Designing an antibody Fv against Paenibacillus HicA

The target was HicA, the toxin of a Paenibacillus toxin-antitoxin pair, or possibly one domain of it: MSKQMSEHEAFELEKLDIERLVEQGYRICSVREHLEGAHVTWAHPDFPGENVEQHVGTASGRKWFSHILIRQLQEQRSA

The starting Fv was: VH: QVQLVQSGAEVKKPGSSVKVSCKVSGGTFGDYTINWVRQAPGQGLEWMGRISAKKGKTNYAQKFQGRVTITADESTSTAYMELSSLRSEDTAVYYCARSVKGISLDIWGQGTMVTVSS VL: DIQMTQSPSSLSASVGDRVTITCQASQDIRTYLNWYQHKPGKAPNLLISDATTLQTGVPSRFSGSGSGTHFTFTISSLQPEDIATYYCQHSLDIGSSTFGQGTKLEIK

The predicted pose of the binder on its target:
């Protein structure tokens, strides 16, 4: 039988990916939500056309990137 | 259709430099990141570096840091790769390629043979 | 940084055979892995992005699977035109990339 990943383990991997993307300078440029999760498109302001697509399936993962997105929008407004 | 067309083959002496061009037709050049990949005879593919066409930002593979210079001219939709201090080991086919979704190289130039011989 | 190791380095197979090539990454790259086909005298051709996503126009006999550090590329029924060298490549890090050393595929 295939090993199934727990929701906590899945979230931790999603969180690691999100944190790597932020650390590397990526910013969220779009989000497409479905019943089974969200597709997040990340763009790098220095490298247009090199977008990264990420599927975020956990509820905690969706909360995590939403916090990032809110902070992004606040930074754009105050910059 | 987006196409990448490279300059012709070159024969160079050790210690000199070579500059290969990559002209992009179709699409919007400023939206692309242009990568350079080479293949020496009997060897695998080797990523050399890249440039954001509009921003001019570059990244170079550690192996080539200090010898490679990648530039872009938005007015002619052309990227360039210059490799200095050539050695016989630099004999290779040099490709330019557009990246999408990170460094996924979806459209490639036809390749430019550079031969370095004494 | 991230090393990509392919196995085998070369192989010979007959038309109609199932061919499997593996790629191992030196660290967890999740699904950020691409597969390329490279025929002599031609430019490399992107076949699969994101470990499993078949590119437009690529025949369905090609497939990819895996995540983390171990990835598999499969040709379900080898055709004569599939003679090429195949490369994996990671796409995890911004600003750097590494190809595997390649797998040369021949028809016997």

The site combined a helical surface (L13, E14, D17, R20, L21, E23, Q24), loop residue Y26, the loop from H44 to N51 and the strand from V52 to Q54. It was rich in acidic side chains, with hydrophobic ones among them.

Nothing here was measured: all structures and outcomes are computed predictions. Binder residues are marked VH or VL, target residues have no prefix, and numbering is sequential along each chain.

1. The first mutant combined VL Y32F and VL I94P, and the predicted effect was negative. It removed a hydroxyl from CDR-L1 and put a backbone-restricting proline in CDR-L3. Neither it nor the starting Fv could be placed reliably on the target, so contacts offered no explanation. The start remained the running best.

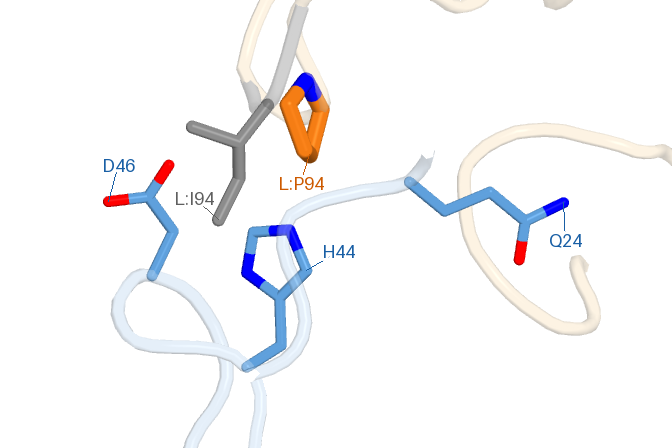
VL I94P near Q24, H44 and D46, with the old binder laid onto the new pose (old side chain gray, new one orange, target residues blue). The close-ups each come from a single predicted structure, whose polar contacts are dashed; only those that persist from model to model count as bonds in the text.

2. VH R50Y with VL D28E also had a negative predicted effect. An aromatic ring replaced a positive charge in CDR-H2, and an acidic side chain in CDR-L1 grew by one carbon. The binding mode was still uncertain, leaving the cause open, and both changes were dropped.

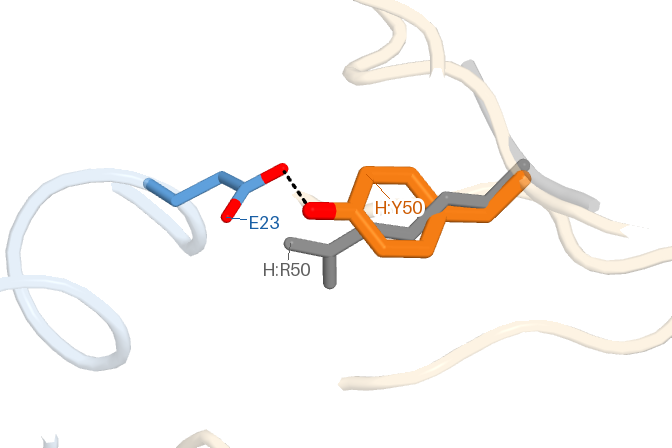
VH R50Y near E23, with the old binder laid onto the new pose.

3. For VH K101G with VL Y32F, the predicted effect was about neutral. Removing a lysine side chain from CDR-H3 and the hydroxyl from CDR-L1 left the Fv without a well-defined position on the target, so the starting sequence was kept.

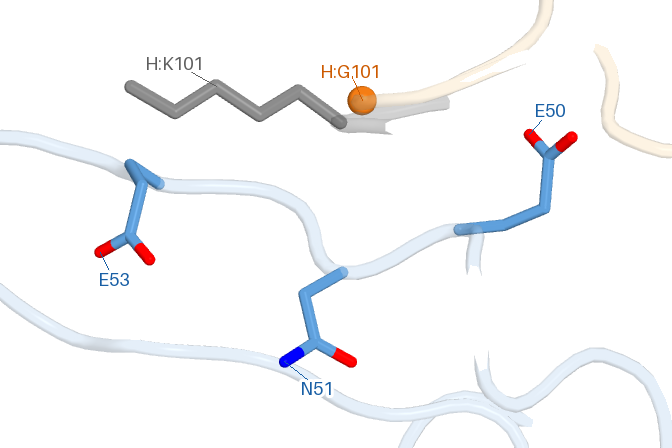
VH K101G with E50, N51 and E53.

4. Pairing VH I103F with VL G95R gave a positive predicted effect and a new running best. The complex was now defined well enough to read. VL R95 in CDR-L3 formed a salt bridge with E23 on the helical surface, something glycine cannot do, while VH F103 in CDR-H3 made a backbone hydrogen bond to E50 in the loop. Holding both parts of the site may have settled the orientation, although the two contributions could not be separated.

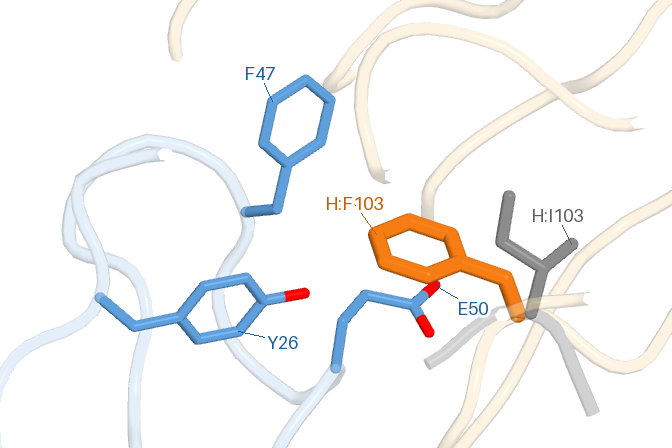
VH I103F with Y26, F47 and E50.

5. VH F103D plus VL Y32F had a strongly negative predicted effect. Beforehand, VH F103 had its backbone hydrogen bond to E50 and VL Y32 lay against D17 and V52; afterwards, there was no reliable placement. An aspartate near E50 would bring like charges together, a plausible cause, though the missing tyrosine hydroxyl could also have mattered.

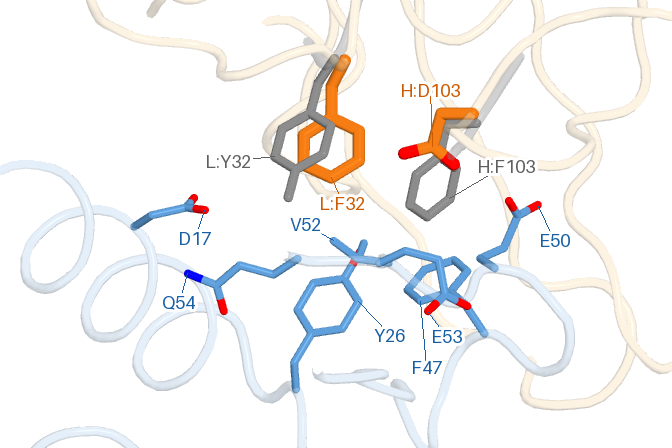
VL Y32F and VH F103D laid onto the earlier pose, with D17, Y26, F47, E50 and V52.

6. The predicted effect of VH V100N with VL Y32R was positive, and this mutant became the running best. Where the tyrosine had rested on D17 and V52, VL R32 formed a salt bridge with D17. VH position 100 only grazed G49 and E50 with either side chain. Nearby, VH K101 gained a backbone hydrogen bond to E50 and lost its packing against E53. Giving D17 an oppositely charged partner seemed the likelier source of the gain, but that change was not tested alone.

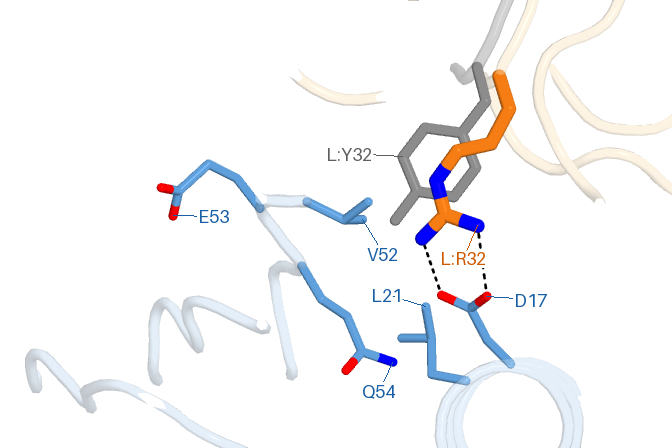
VL Y32R with D17, L21, V52, E53 and Q54.

7. VH K55I came with the reversion VH N100V, and their predicted effect was positive, so both were carried forward. In CDR-H2, VH I55 lay against D46 and P48 just as the lysine had, and the restored valine remained marginal. VL D28 gained packing on L13, as did VL R32 on V52. Backbone hydrogen bonds were lost from VH K101 and VH G102 to E50, and from VL D28 to R20. A compact hydrophobic side chain may have suited the P48 ring better than a flexible lysine, although the reversion and the shifts elsewhere could have contributed.

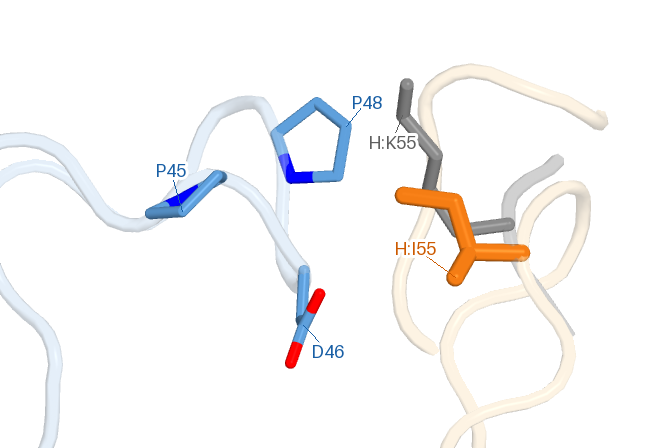
VH K55I with P45, D46 and P48.

8. With VH S52I and VL R30K, the predicted effect was sharply negative. VH S52 had hydrogen bonded to the backbone of D46 and sat against F47, while VL R30 had lain along L13 and D17. The mutant had no dependable binding mode. Isoleucine lacks the hydroxyl and may have crowded the loop, and the shorter lysine may have covered the helix less well.

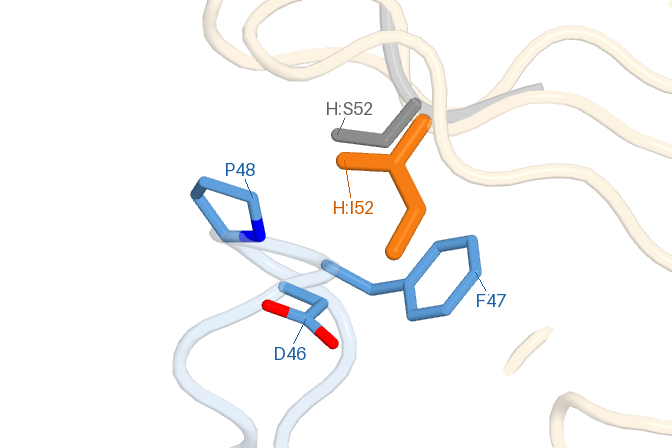
VH S52I laid onto the earlier pose, with D46, F47 and P48.

9. VH S99R and VL L92D together produced a large negative predicted effect, despite forming new salt bridges. VH R99 packed and paired with E50, replacing the serine's hydrogen bond. VL D92 paired with R20, where the leucine had packed, and made a backbone hydrogen bond to Q24. Among other shifts, VH D31 gained contact with P48 and VL I94 with E50, but VH G102 lost its backbone pairing with N51, VH K57 left F47 and VL D28 left L13. The new charges may have cost more in fit and desolvation than they returned.

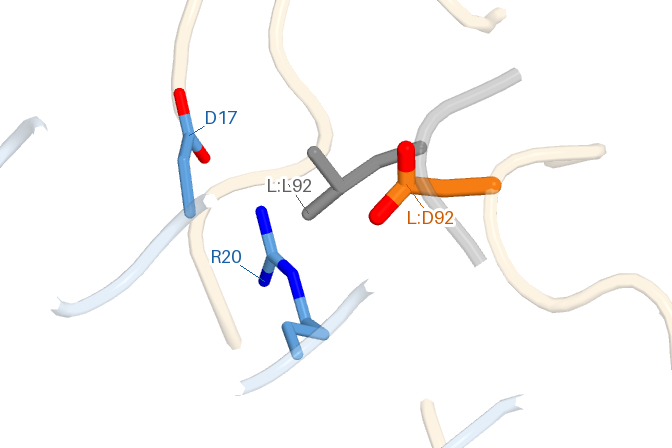
VL L92D with D17 and R20.

10. Two reversions, VH F103I and VL R32Y, had a strongly negative predicted effect. In the running best, VH F103 packed against F47 and E50 in addition to its backbone hydrogen bond, and VL R32 bridged to D17 and touched V52. Without them the Fv could not be placed reliably, even with VH I55 and VL R95 present. This suggested that the aromatic ring, the charge pair or both were important.

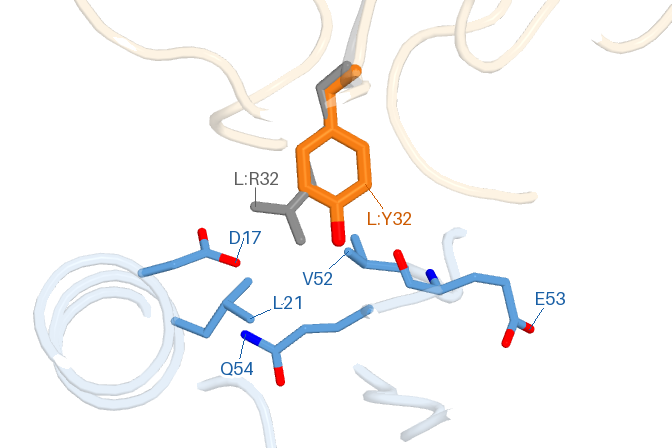
VL R32Y laid onto the earlier pose, with D17, L21, V52, E53 and Q54.

11. Combining VH I55K with VH F103D made the predicted effect strongly negative. The isoleucine had covered D46 and P48, and the phenylalanine F47 and E50; with both replaced by charged residues, the binding mode became uncertain. Because VH K55 had been compatible with a defined complex earlier, suspicion fell mainly on the aspartate.

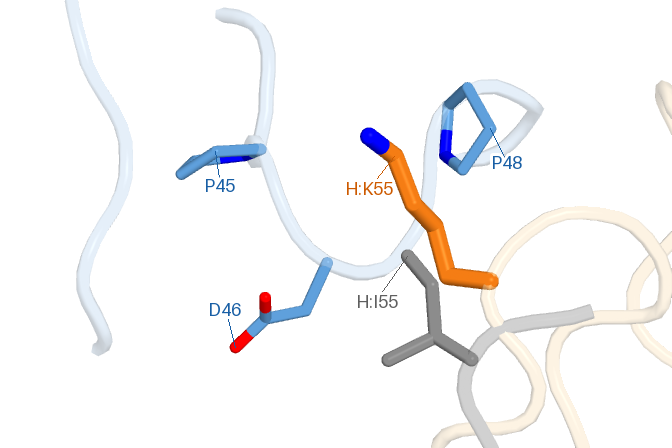
VH I55K with P45, D46 and P48.

12. The mutant carrying VH S99G and VL R30M showed a large negative predicted effect. Glycine gave up the hydrogen bond to E50 and hardly reached that residue, while methionine kept contact with D17 but not L13. New contacts from VH D31 to P48 and VL Q27 to R20 apparently did not compensate. Each change removed a polar or positive group beside a target acid, so either could have been responsible.

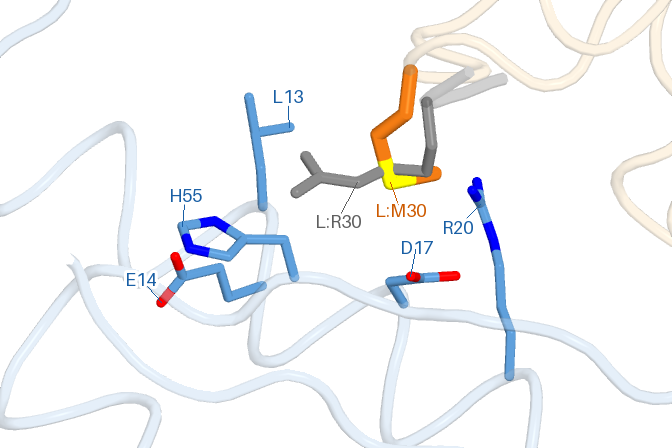
VL R30M with L13, E14, D17, R20 and H55.

13. For VH D31Y with VL R30L, the predicted effect was again strongly negative. In CDR-H1, the tyrosine packed on P48, which the aspartate had only brushed, and made a backbone-to-backbone hydrogen bond with G49. However, VL L30 retained D17 without L13, VL D28 also lost L13, and VL R32 lost V52. A poorer fit across CDR-L1 may have outweighed the added VH contacts.

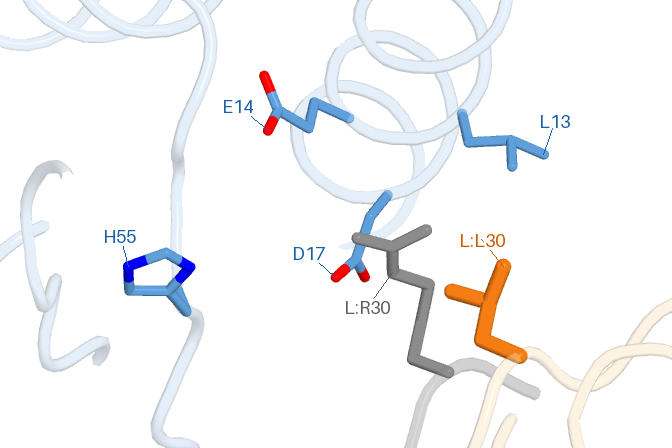
VL R30L with L13, E14, D17 and H55.

14. VH K57I plus VL D93R gave a heavily negative predicted effect. VH K57 had rested on D46 and F47, whereas VL D93 scarcely met Q24. The mutant's placement was too uncertain to interpret. Losing a positive charge near D46 was one possible cause, and reversing a charge within CDR-L3 was another.

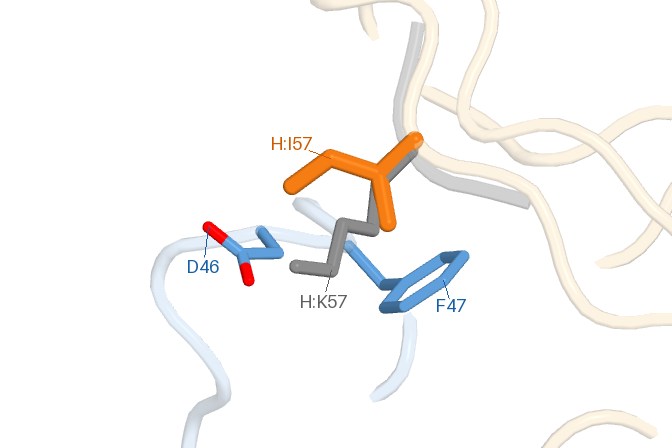
VH K57I laid onto the earlier pose, with D46 and F47.

15. The predicted effect of VH V100M with VL D93I was strongly negative. Both positions stayed at the fringe, the methionine just reaching E50 and the isoleucine Q24, so their own contacts did not explain it. Elsewhere, VL Q27 and VL D28 gained hydrogen bonds to R20, but VH G102 lost its backbone pairing with N51, and VL D28 and VL R30 came off L13. The changes may have acted indirectly through loop shape.

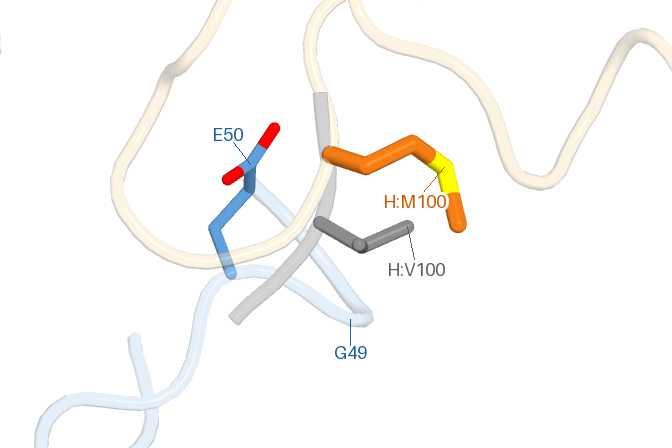
VH V100M with G49 and E50.

16. VH F103D with VL D93N had a large negative predicted effect and left no trustworthy placement. The ring that had lain on F47 and E50 was gone, along with a peripheral charge near Q24. Every mutant containing VH F103D had behaved this way, whatever its partner change, which pointed to an acid being poorly tolerated there.

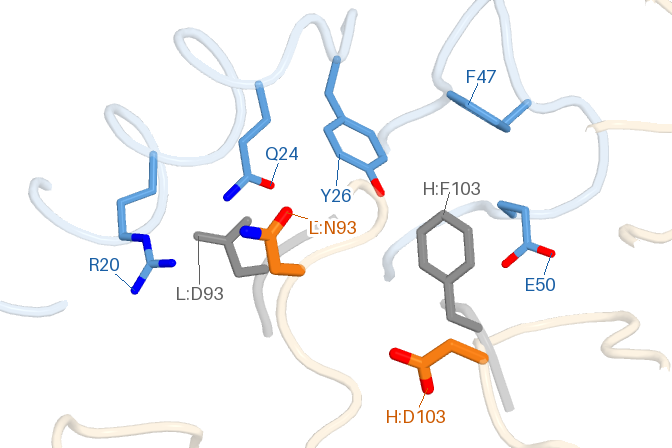
VH F103D and VL D93N with R20, Q24, Y26, F47 and E50.

The best design overall was mutant 7: VH: QVQLVQSGAEVKKPGSSVKVSCKVSGGTFGDYTINWVRQAPGQGLEWMGRISAKIGKTNYAQKFQGRVTITADESTSTAYMELSSLRSEDTAVYYCARSVKGFSLDIWGQGTMVTVSS VL: DIQMTQSPSSLSASVGDRVTITCQASQDIRTRLNWYQHKPGKAPNLLISDATTLQTGVPSRFSGSGSGTHFTFTISSLQPEDIATYYCQHSLDIRSSTFGQGTKLEIK

It differed from the start by VH K55I, VH I103F, VL Y32R and VL G95R. Their combined predicted effect was strongly positive, although confidence in the modelled interface was only moderate.

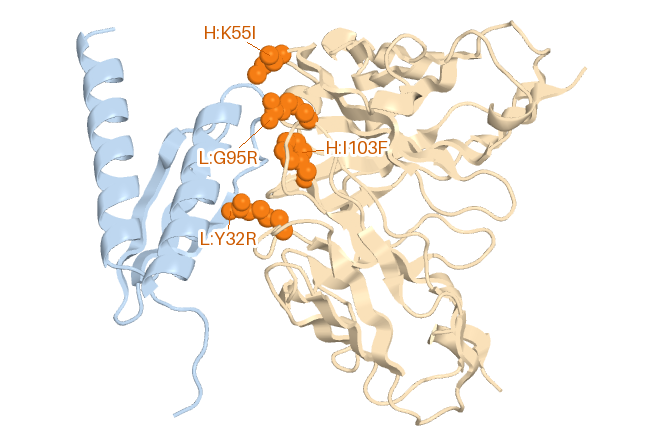
The final complex, with the target pale blue, the binder pale orange and side chains that differ from the start as orange spheres.

On the helical surface, the predictions favored arginines facing the acids, with VL R32 paired to D17, VL R95 paired to E23 and VL R30 lying along L13 and D17. Hydrophobic residues accompanied them: VL L92 against R20, and VL I94 among Q24, Y26, H44 and F47.

On the target loop, they favored an aromatic ring at VH 103 against F47 and E50, a hydrophobic side chain at VH 55 beside P48, and small hydroxyl residues for hydrogen bonding, with VH S52 reaching the D46 backbone and VH T33 and VH S99 reaching E50. VH R50 and VH K57 also lay against F47, while the backbones of VH K101 and VH G102 paired with those of G49 and N51.

Since all changes came in pairs, individual preferences remained inferences. The predictions argued most consistently against an acid at VH 103 and against replacing VL R30, VH S99 or even the peripheral VL D93. They also disfavored mutants that gained salt bridges or hydrogen bonds while giving up L13 packing or the backbone pairing with N51.